# Reshaping a minibinder against a Glycomyces serine protease

We start with a 67-residue minibinder that lays two helices across the strands and neighbouring loops of its target, a serine protease from Glycomyces. Every structure here, and every gain, loss or tie, is a computed estimate rather than a measurement.

Here is the target: MRKLAAAALGAAALAAMTPAPAHAEPIPVDPGIGSGVGAGFLYLEVDREQGATERAVLACPSGQGHARGEEACIQLTAVDGEIGALEAADGMCTKEHDPVTLKGFGIWEGRFVYYEGDFGNHCEGTLATGGTLFDIAAD

And here is our starting design: GRAERRRERREEMRILRGAIAELRALLRARVAADPDADRDPETRRMRRFLRMLEERLEELEREERAQ

This is the structural model for those sequences.
Amino acid sequence: MRKLAAAALGAAALAAMTPAPAHAEPIPVDPGIGSGVGAGFLYLEVDREQGATERAVLACPSGQGHARGEEACIQLTAVDGEIGALEAADGMCTKEHDPVTLKGFGIWEGRFVYYEGDFGNHCEGTLATGGTLFDIAAD
Amino acid sequence: GRAERRRERREEMRILRGAIAELRALLRARVAADPDADRDPETRRMRRFLRMLEERLEELEREERAQ
Repeated sequence: MRKLAAAALGAAALAAMTPAPAHAEPIPVDPGIGSGVGAGFLYLEVDREQGATERAVLACPSGQGHARGEEACIQLTAVDGEIGALEAADGMCTKEHDPVTLKGFGIWEGRFVYYEGDFGNHCEGTLATGGTLFDIAAD
Repeated sequence: GRAERRRERREEMRILRGAIAELRALLRARVAADPDADRDPETRRMRRFLRMLEERLEELEREERAQ
């Protein structure tokens, strides 16, 4: 006769999940700090020398209008909406020659912003501008 | 498909209407602060951008009616 004994489950497995950061003292709330994600609007174009122009809108902080909009809004917040200040992303592109012009127009925290950049292909321009914002393809 | 494209168009139209309203308010504030604001190249660029947004919205409105 086989008998299956019920094993008692200990509660100790959850205790290891608590981080203990060395400098995690409570910090006074800065009255100038809001949601942490800035507000704005961008109208984006990828203008191909040989091909259709692709476009998208982006509303921040919601990310609406853009497939990766929440990530894009976070990146833009770090640079106060200055598209040209976005840190280039790591990645690999082909050397394909398919020239594009990337354009961005908008309002960021009540300030007009404008960007235009020329690149050898869409992949290179996308990586050069943070890897997310100009990842707007209809194809 | 077709339903998704219609939802995307309507979302873009909503976003554009909000952006147009905000840009118009910014331009009114600039003119109120400086009656010669239109001599500033940035103000002229903002007006060009406003026209581009208005034209895009009109295009989408035509597509919505033609659906």

Along the binder's first helix, I15 and A19 meet the target's F41, while E22, L23 and L26 gather around its I107. The second helix covers an aromatic patch, the target's F41, Y43, F105 and F112, and the binder's F49 reaches across it. Each mutant is built from, and compared with, the best design so far, which we call the working design.

## 1. M46Q/L53F

The M46Q/L53F mutant's predicted affinity falls sharply. Beforehand, M46 rests on target F112, and L53 on target F41 and Y43. Afterwards the binder cannot be placed reliably, so we have no new contacts to read. Added polarity or added bulk could be responsible.

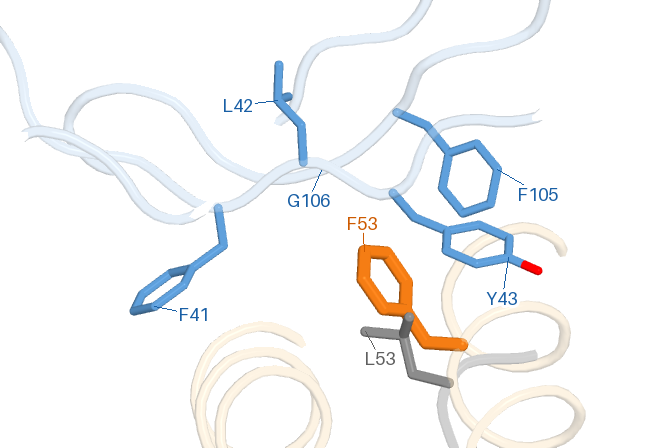
L53F near target F41, Y43 and F105, with the old side chain gray, the new one orange and target residues blue. These views use one predicted model apiece and draw its polar contacts as dashes; the text goes by what most predictions agree on, which may be fewer bonds.

## 2. F49Y/L53Y

F49Y/L53Y is predicted to reduce affinity greatly. Both positions lose target F41, and position 49 also loses target Y43 and G106. Y53 gains a hydrogen bond to the backbone of target F105, but perhaps that cannot repay the cost of bringing hydroxyls into a greasy patch.

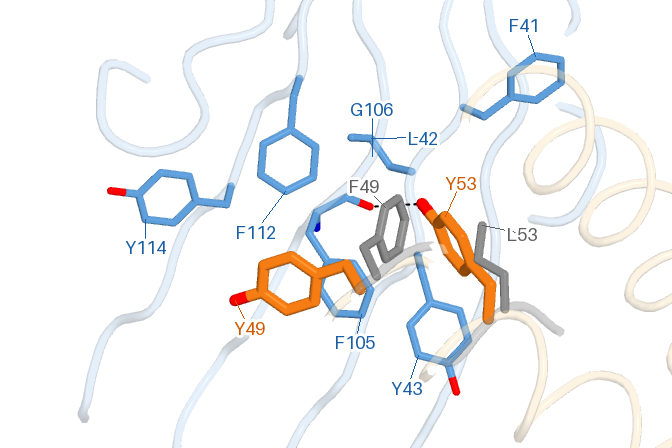
F49Y/L53Y among target F41, Y43, F105 and F112.

## 3. R14N

R14N probably leaves binding about as tight, by prediction. The shorter asparagine gives up arginine's hydrogen bond to target Q64 and finds no lasting partner, which suggests that this bond contributes little. We keep R14.

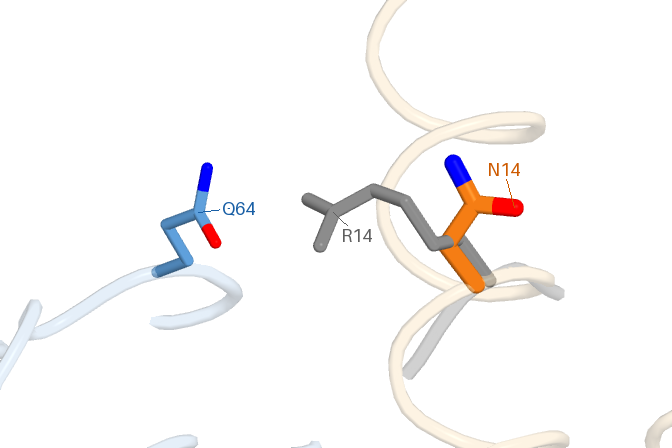
R14N beside target Q64.

## 4. R45H

With R45H, the complex is expected to form less readily. Both side chains lie against target F112, so the contacts don't explain the loss. A short, rigid ring may fit there less well than arginine's flexible stem.

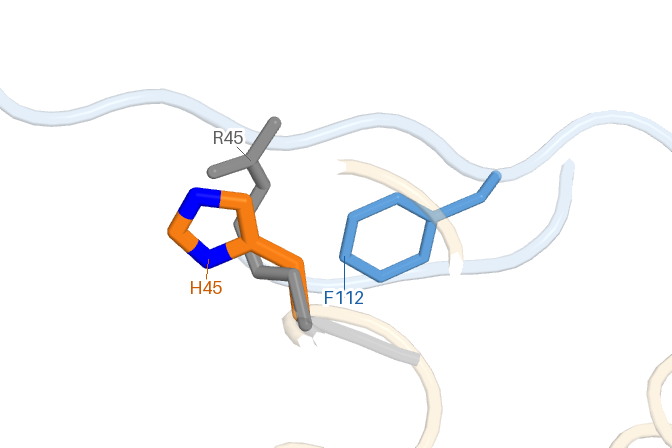
R45H beside target F112.

## 5. E42F/R56Q

Computed affinity drops steeply for E42F/R56Q, and the binder adopts a different pose. Position 42 leaves target F112 for a surface including Y43, F105 and Y114, while position 56 leaves target R55 and only grazes target L9. The new phenylalanine may favor a competing placement, though we cannot separate the replacements.

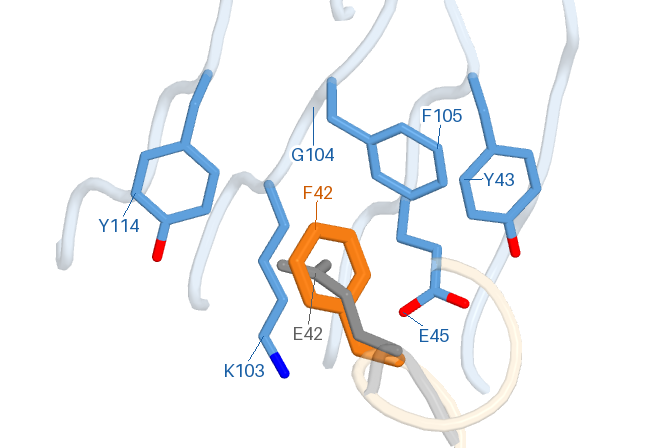
E42F near target Y43, F105 and Y114, with the old binder laid onto the new pose.

## 6. E12I

E12I is predicted to preserve affinity. Isoleucine touches target V57 just as glutamate does, so extra hydrophobicity seems to buy little here. Our working design is still the starting one.

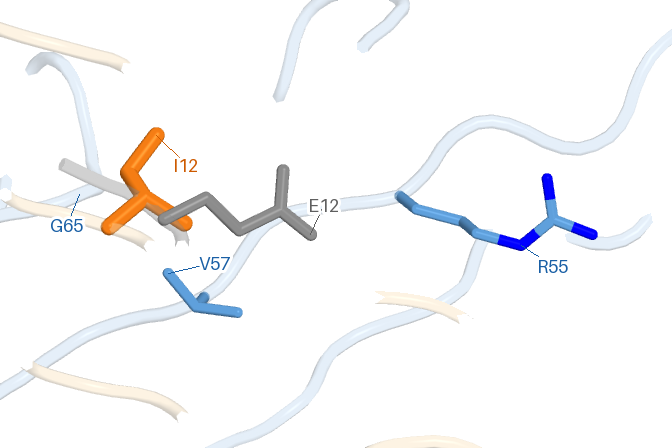
E12I near target R55, V57 and G65.

## 7. E11L/M52I

E11L/M52I leaves the modelled binder holding the target more tightly. Position 11 stays against target Q64 but sheds its charge. Position 52 keeps target Y43 and, in this structure, loses F105. Leucine may be easier to bury than glutamate, and isoleucine has less flexibility to lose than methionine. Either could matter, and we carry both forward.

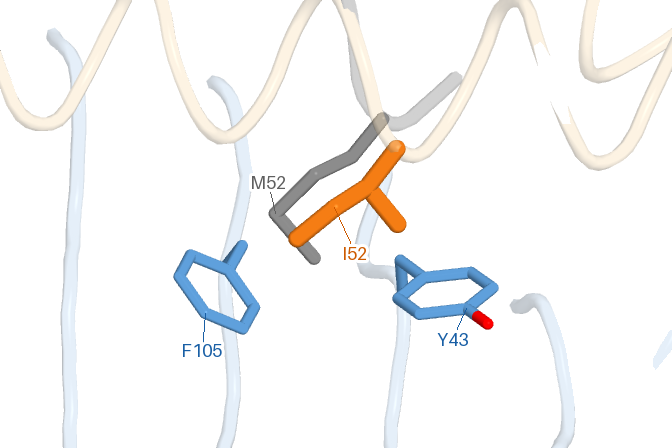
M52I beside target Y43 and F105.

## 8. E22V/L26R

If we make E22V/L26R, the complex is predicted to form less readily. Both original residues touch target I107. V22 keeps it, but R26 turns to a salt bridge with target D30 and a hydrogen bond to the backbone of target G110. The binder shifts, separating its R45 from target F112 and its F49 from target Y43. Attractive new bonds may come at the expense of packing elsewhere.

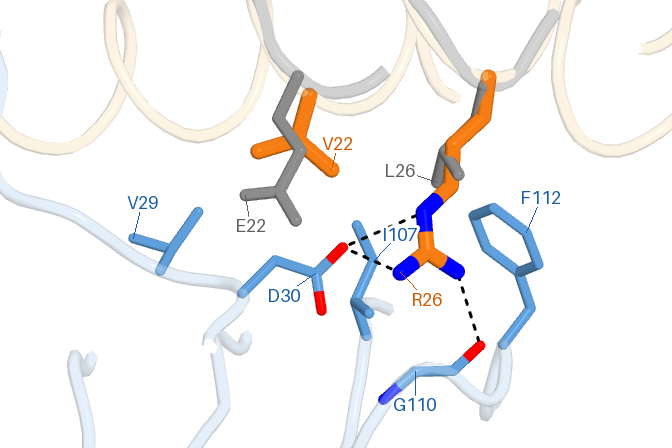
E22V/L26R near target D30, I107 and G110, with the old binder laid onto the new pose.

## 9. R45L

The R45L mutant's predicted affinity increases. In the working design, R45 touches target F112 and Y114, and leucine keeps those partners. The likely difference is chemical: leucine offers the rings a wholly nonpolar surface, which neither arginine nor histidine does. We keep L45.

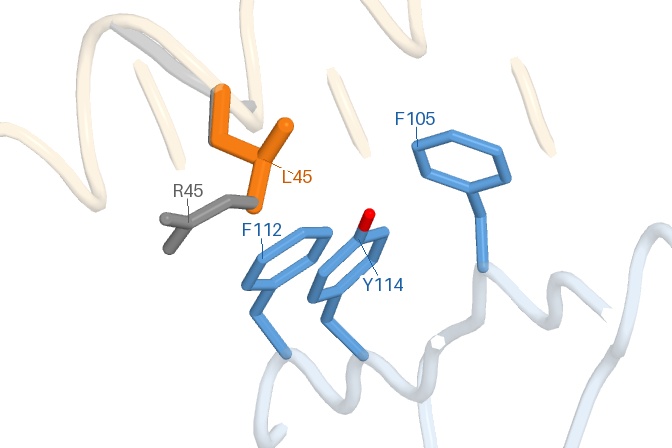
R45L among target F105, F112 and Y114.

## 10. I15L/F49A

I15L/F49A is predicted to enhance affinity. L15 retains target F41, A59 and Q64 but loses V57. A49 keeps only target F105 and F112 from phenylalanine's broad footprint. Now look at the neighbours: binder L23 moves from target I107 to F112, and binder L53 gains target F105. A smaller residue may let the helices settle better, although neither replacement is tested alone. Both join the working design.

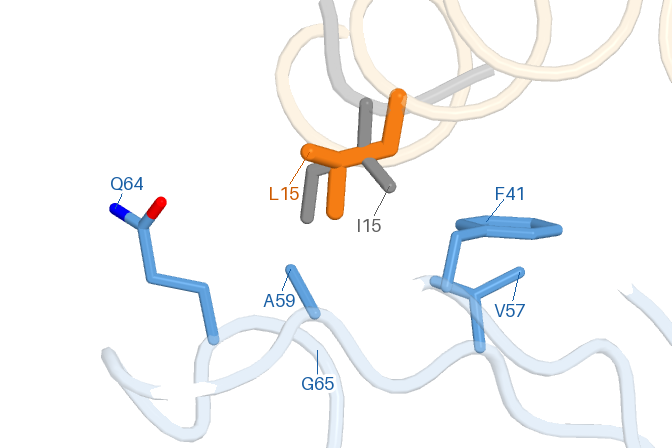
I15L among target F41, V57, A59 and Q64.

## 11. E12R/E42R

E12R/E42R is expected to leave binding about as tight. R12 keeps target V57 and adds D139, while R42 adds a backbone hydrogen bond to its contact with target F112. Binder R56 gains a salt bridge to target D139 but loses Y43, and binder L53 loses target F41. These changes may cancel, and we keep neither replacement.

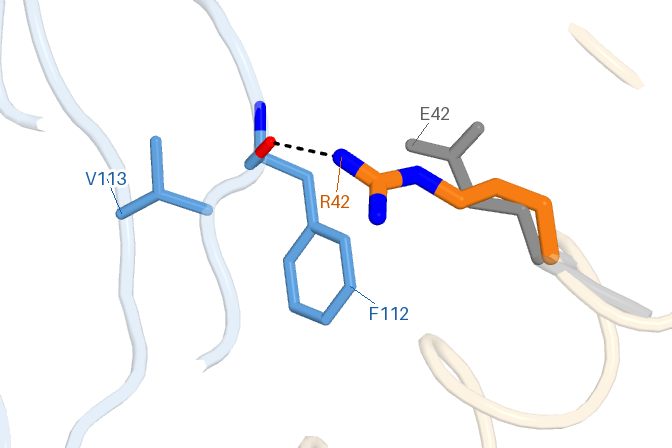
E42R beside target F112 and V113.

## 12. E22D/A49G

After E22D/A49G, the modelled complex forms about as readily. The shortened residues only brush their partners, D22 at target I107 and G49 at target F105. Apparently neither position needs extensive contact. The working design stays as it is.

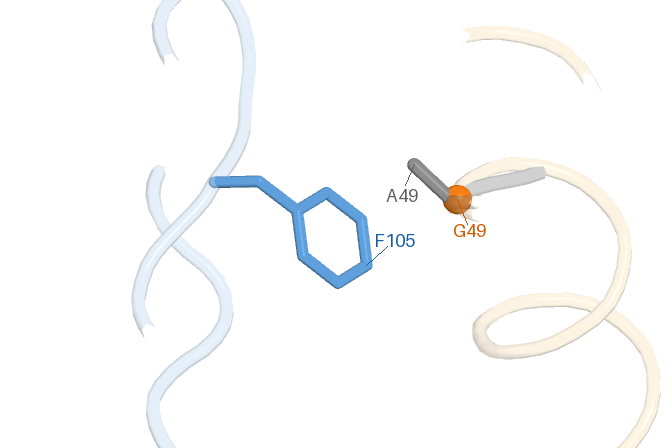
A49G beside target F105, with the old binder laid onto the new pose.

## 13. E12M/A19D

Predicted affinity decreases greatly for E12M/A19D. M12 keeps target V57 and adds A56, while D19 puts a carboxylate where alanine meets target F41. Binder L26 and L53 also lose target I107 and F41, respectively. Since position 12 tolerates other replacements, burying a charge at 19 is the likelier cause, though it isn't isolated.

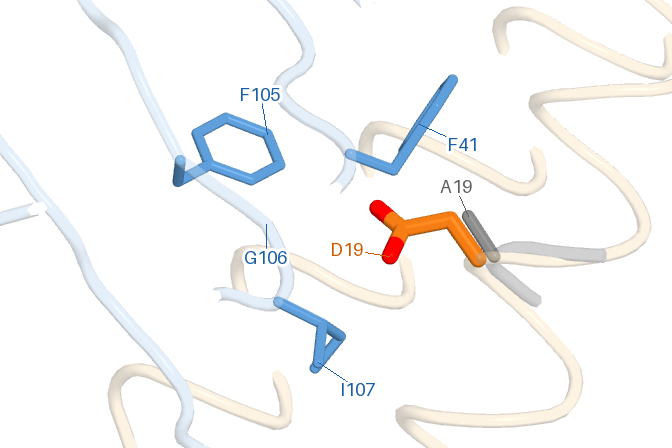
A19D near target F41, F105 and I107.

## 14. M46I/R56Y

M46I/R56Y is computed to maintain affinity. I46 still meets target F112, and Y56 still meets target Y43 and R55. Tyrosine removes a positive charge close to that target arginine, yet we see no net benefit, perhaps because binder L53 loses target F41. Neither replacement is retained.

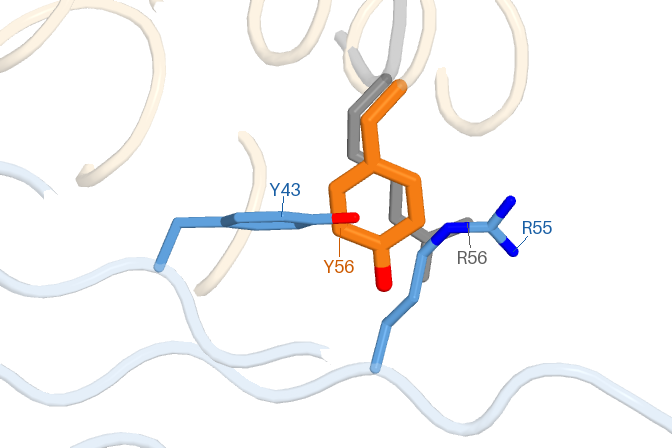
R56Y beside target Y43 and R55.

## 15. L53I

L53I leaves predicted binding essentially as tight. Isoleucine holds target Y43 and F105 while letting go of F41, so that particular contact appears dispensable. We stay with leucine.

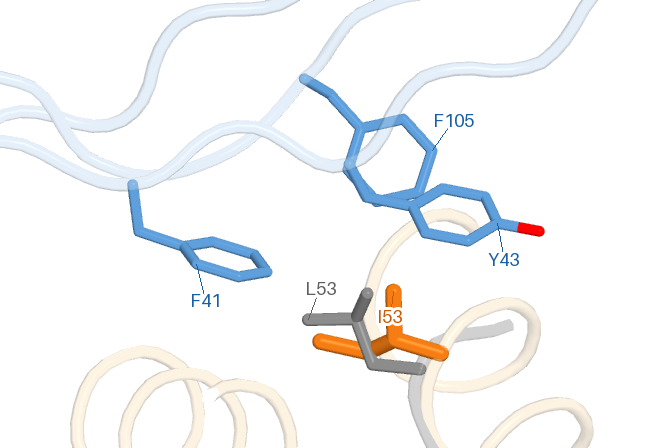
L53I among target F41, Y43 and F105.

## 16. E12R/I52R

With E12R/I52R, the complex is expected to form about as readily. R12 remains on target V57. R52 preserves contact with target Y43 and F105 and adds a salt bridge to target E45, but it also approaches the target's positive K103. Attraction and repulsion may balance, and we adopt neither arginine.

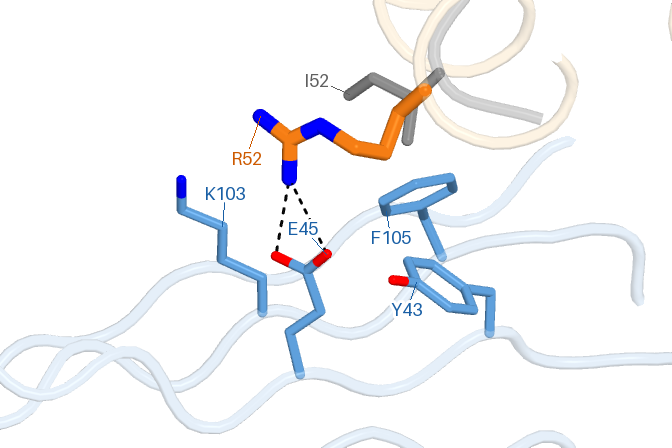
I52R among target Y43, E45, K103 and F105.

## 17. L15Y

The L15Y mutant's computed affinity decreases. Tyrosine keeps target F41, A59 and Q64, even adding a hydrogen bond to Q64. However, binder L26 loses target I107 and binder L53 loses target F41. The ring may be too bulky for a site that accommodates leucine or isoleucine.

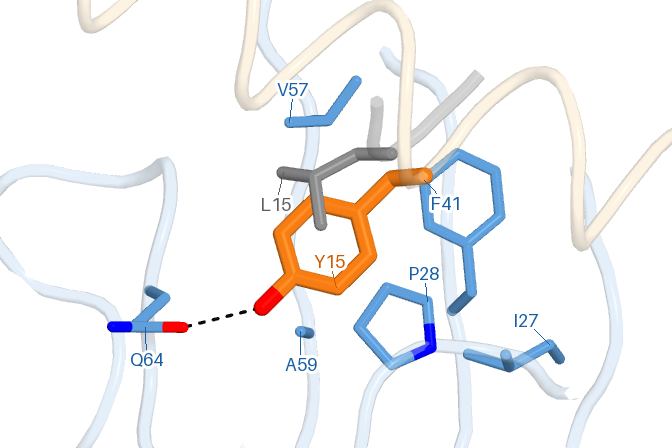
L15Y among target F41, V57, A59 and Q64.

## 18. E22V

E22V is predicted to preserve affinity. Valine takes over glutamate's contact with target I107, while binder L15 loses target Q64 and binder L26 loses I107. We keep E22. This tie hints that L26R drives the loss in mutant 8, although the working design has changed since then.

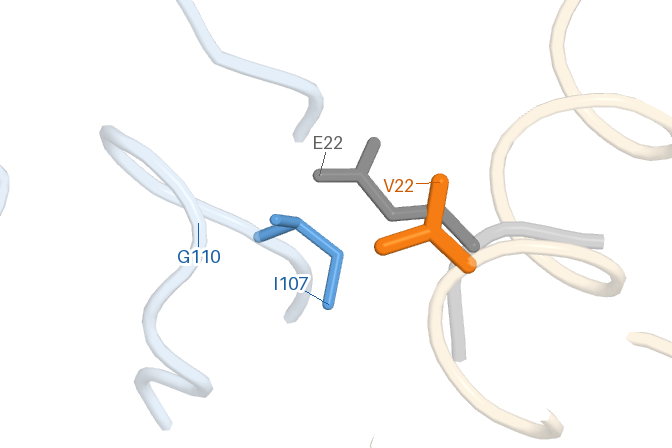
E22V beside target I107 and G110.

## What this target wants

Our best design is mutant 10, which carries E11L/I15L/R45L/F49A/M52I. It is predicted to bind far better than the start, with a confidently modelled interface.

Here is its sequence: GRAERRRERRLEMRLLRGAIAELRALLRARVAADPDADRDPETRLMRRALRILEERLEELEREERAQ

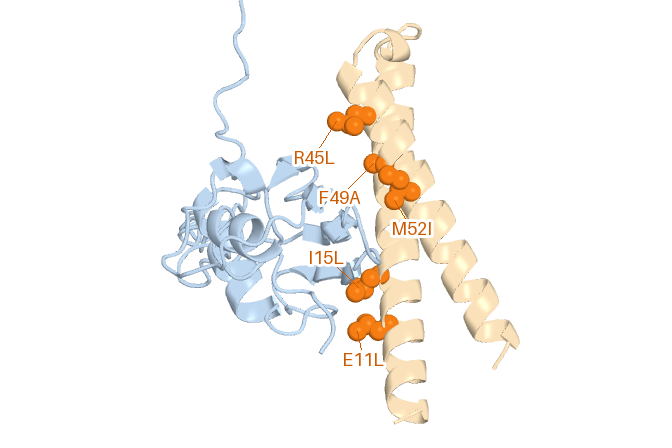
The final complex, with the target pale blue, the binder pale orange and side chains that differ from the start as orange spheres.

The predictions favor moderately sized aliphatic side chains over the target's aromatic patch. On the binder's second helix, L45 covers target F112 and Y114, while I52 and L53 cover target Y43 and F105, and a small residue suffices at 49. On the first helix, L15 and A19 meet target F41, and L11, L23 and L26 meet target Q64, F112 and I107, respectively. Only leucine at 45 shows its benefit in isolation.

Binder positions 12, 14 and 22 appear tolerant, and no mutant that adds a hydrogen bond or salt bridge comes out ahead. The predictions argue against tyrosine at 15 and histidine at 45. Less certainly, because these come in pairs, they disfavor aspartate at 19, arginine at 26, and aromatic rings at 42 or 53. Above all, they favor compact, nonpolar packing along both helices.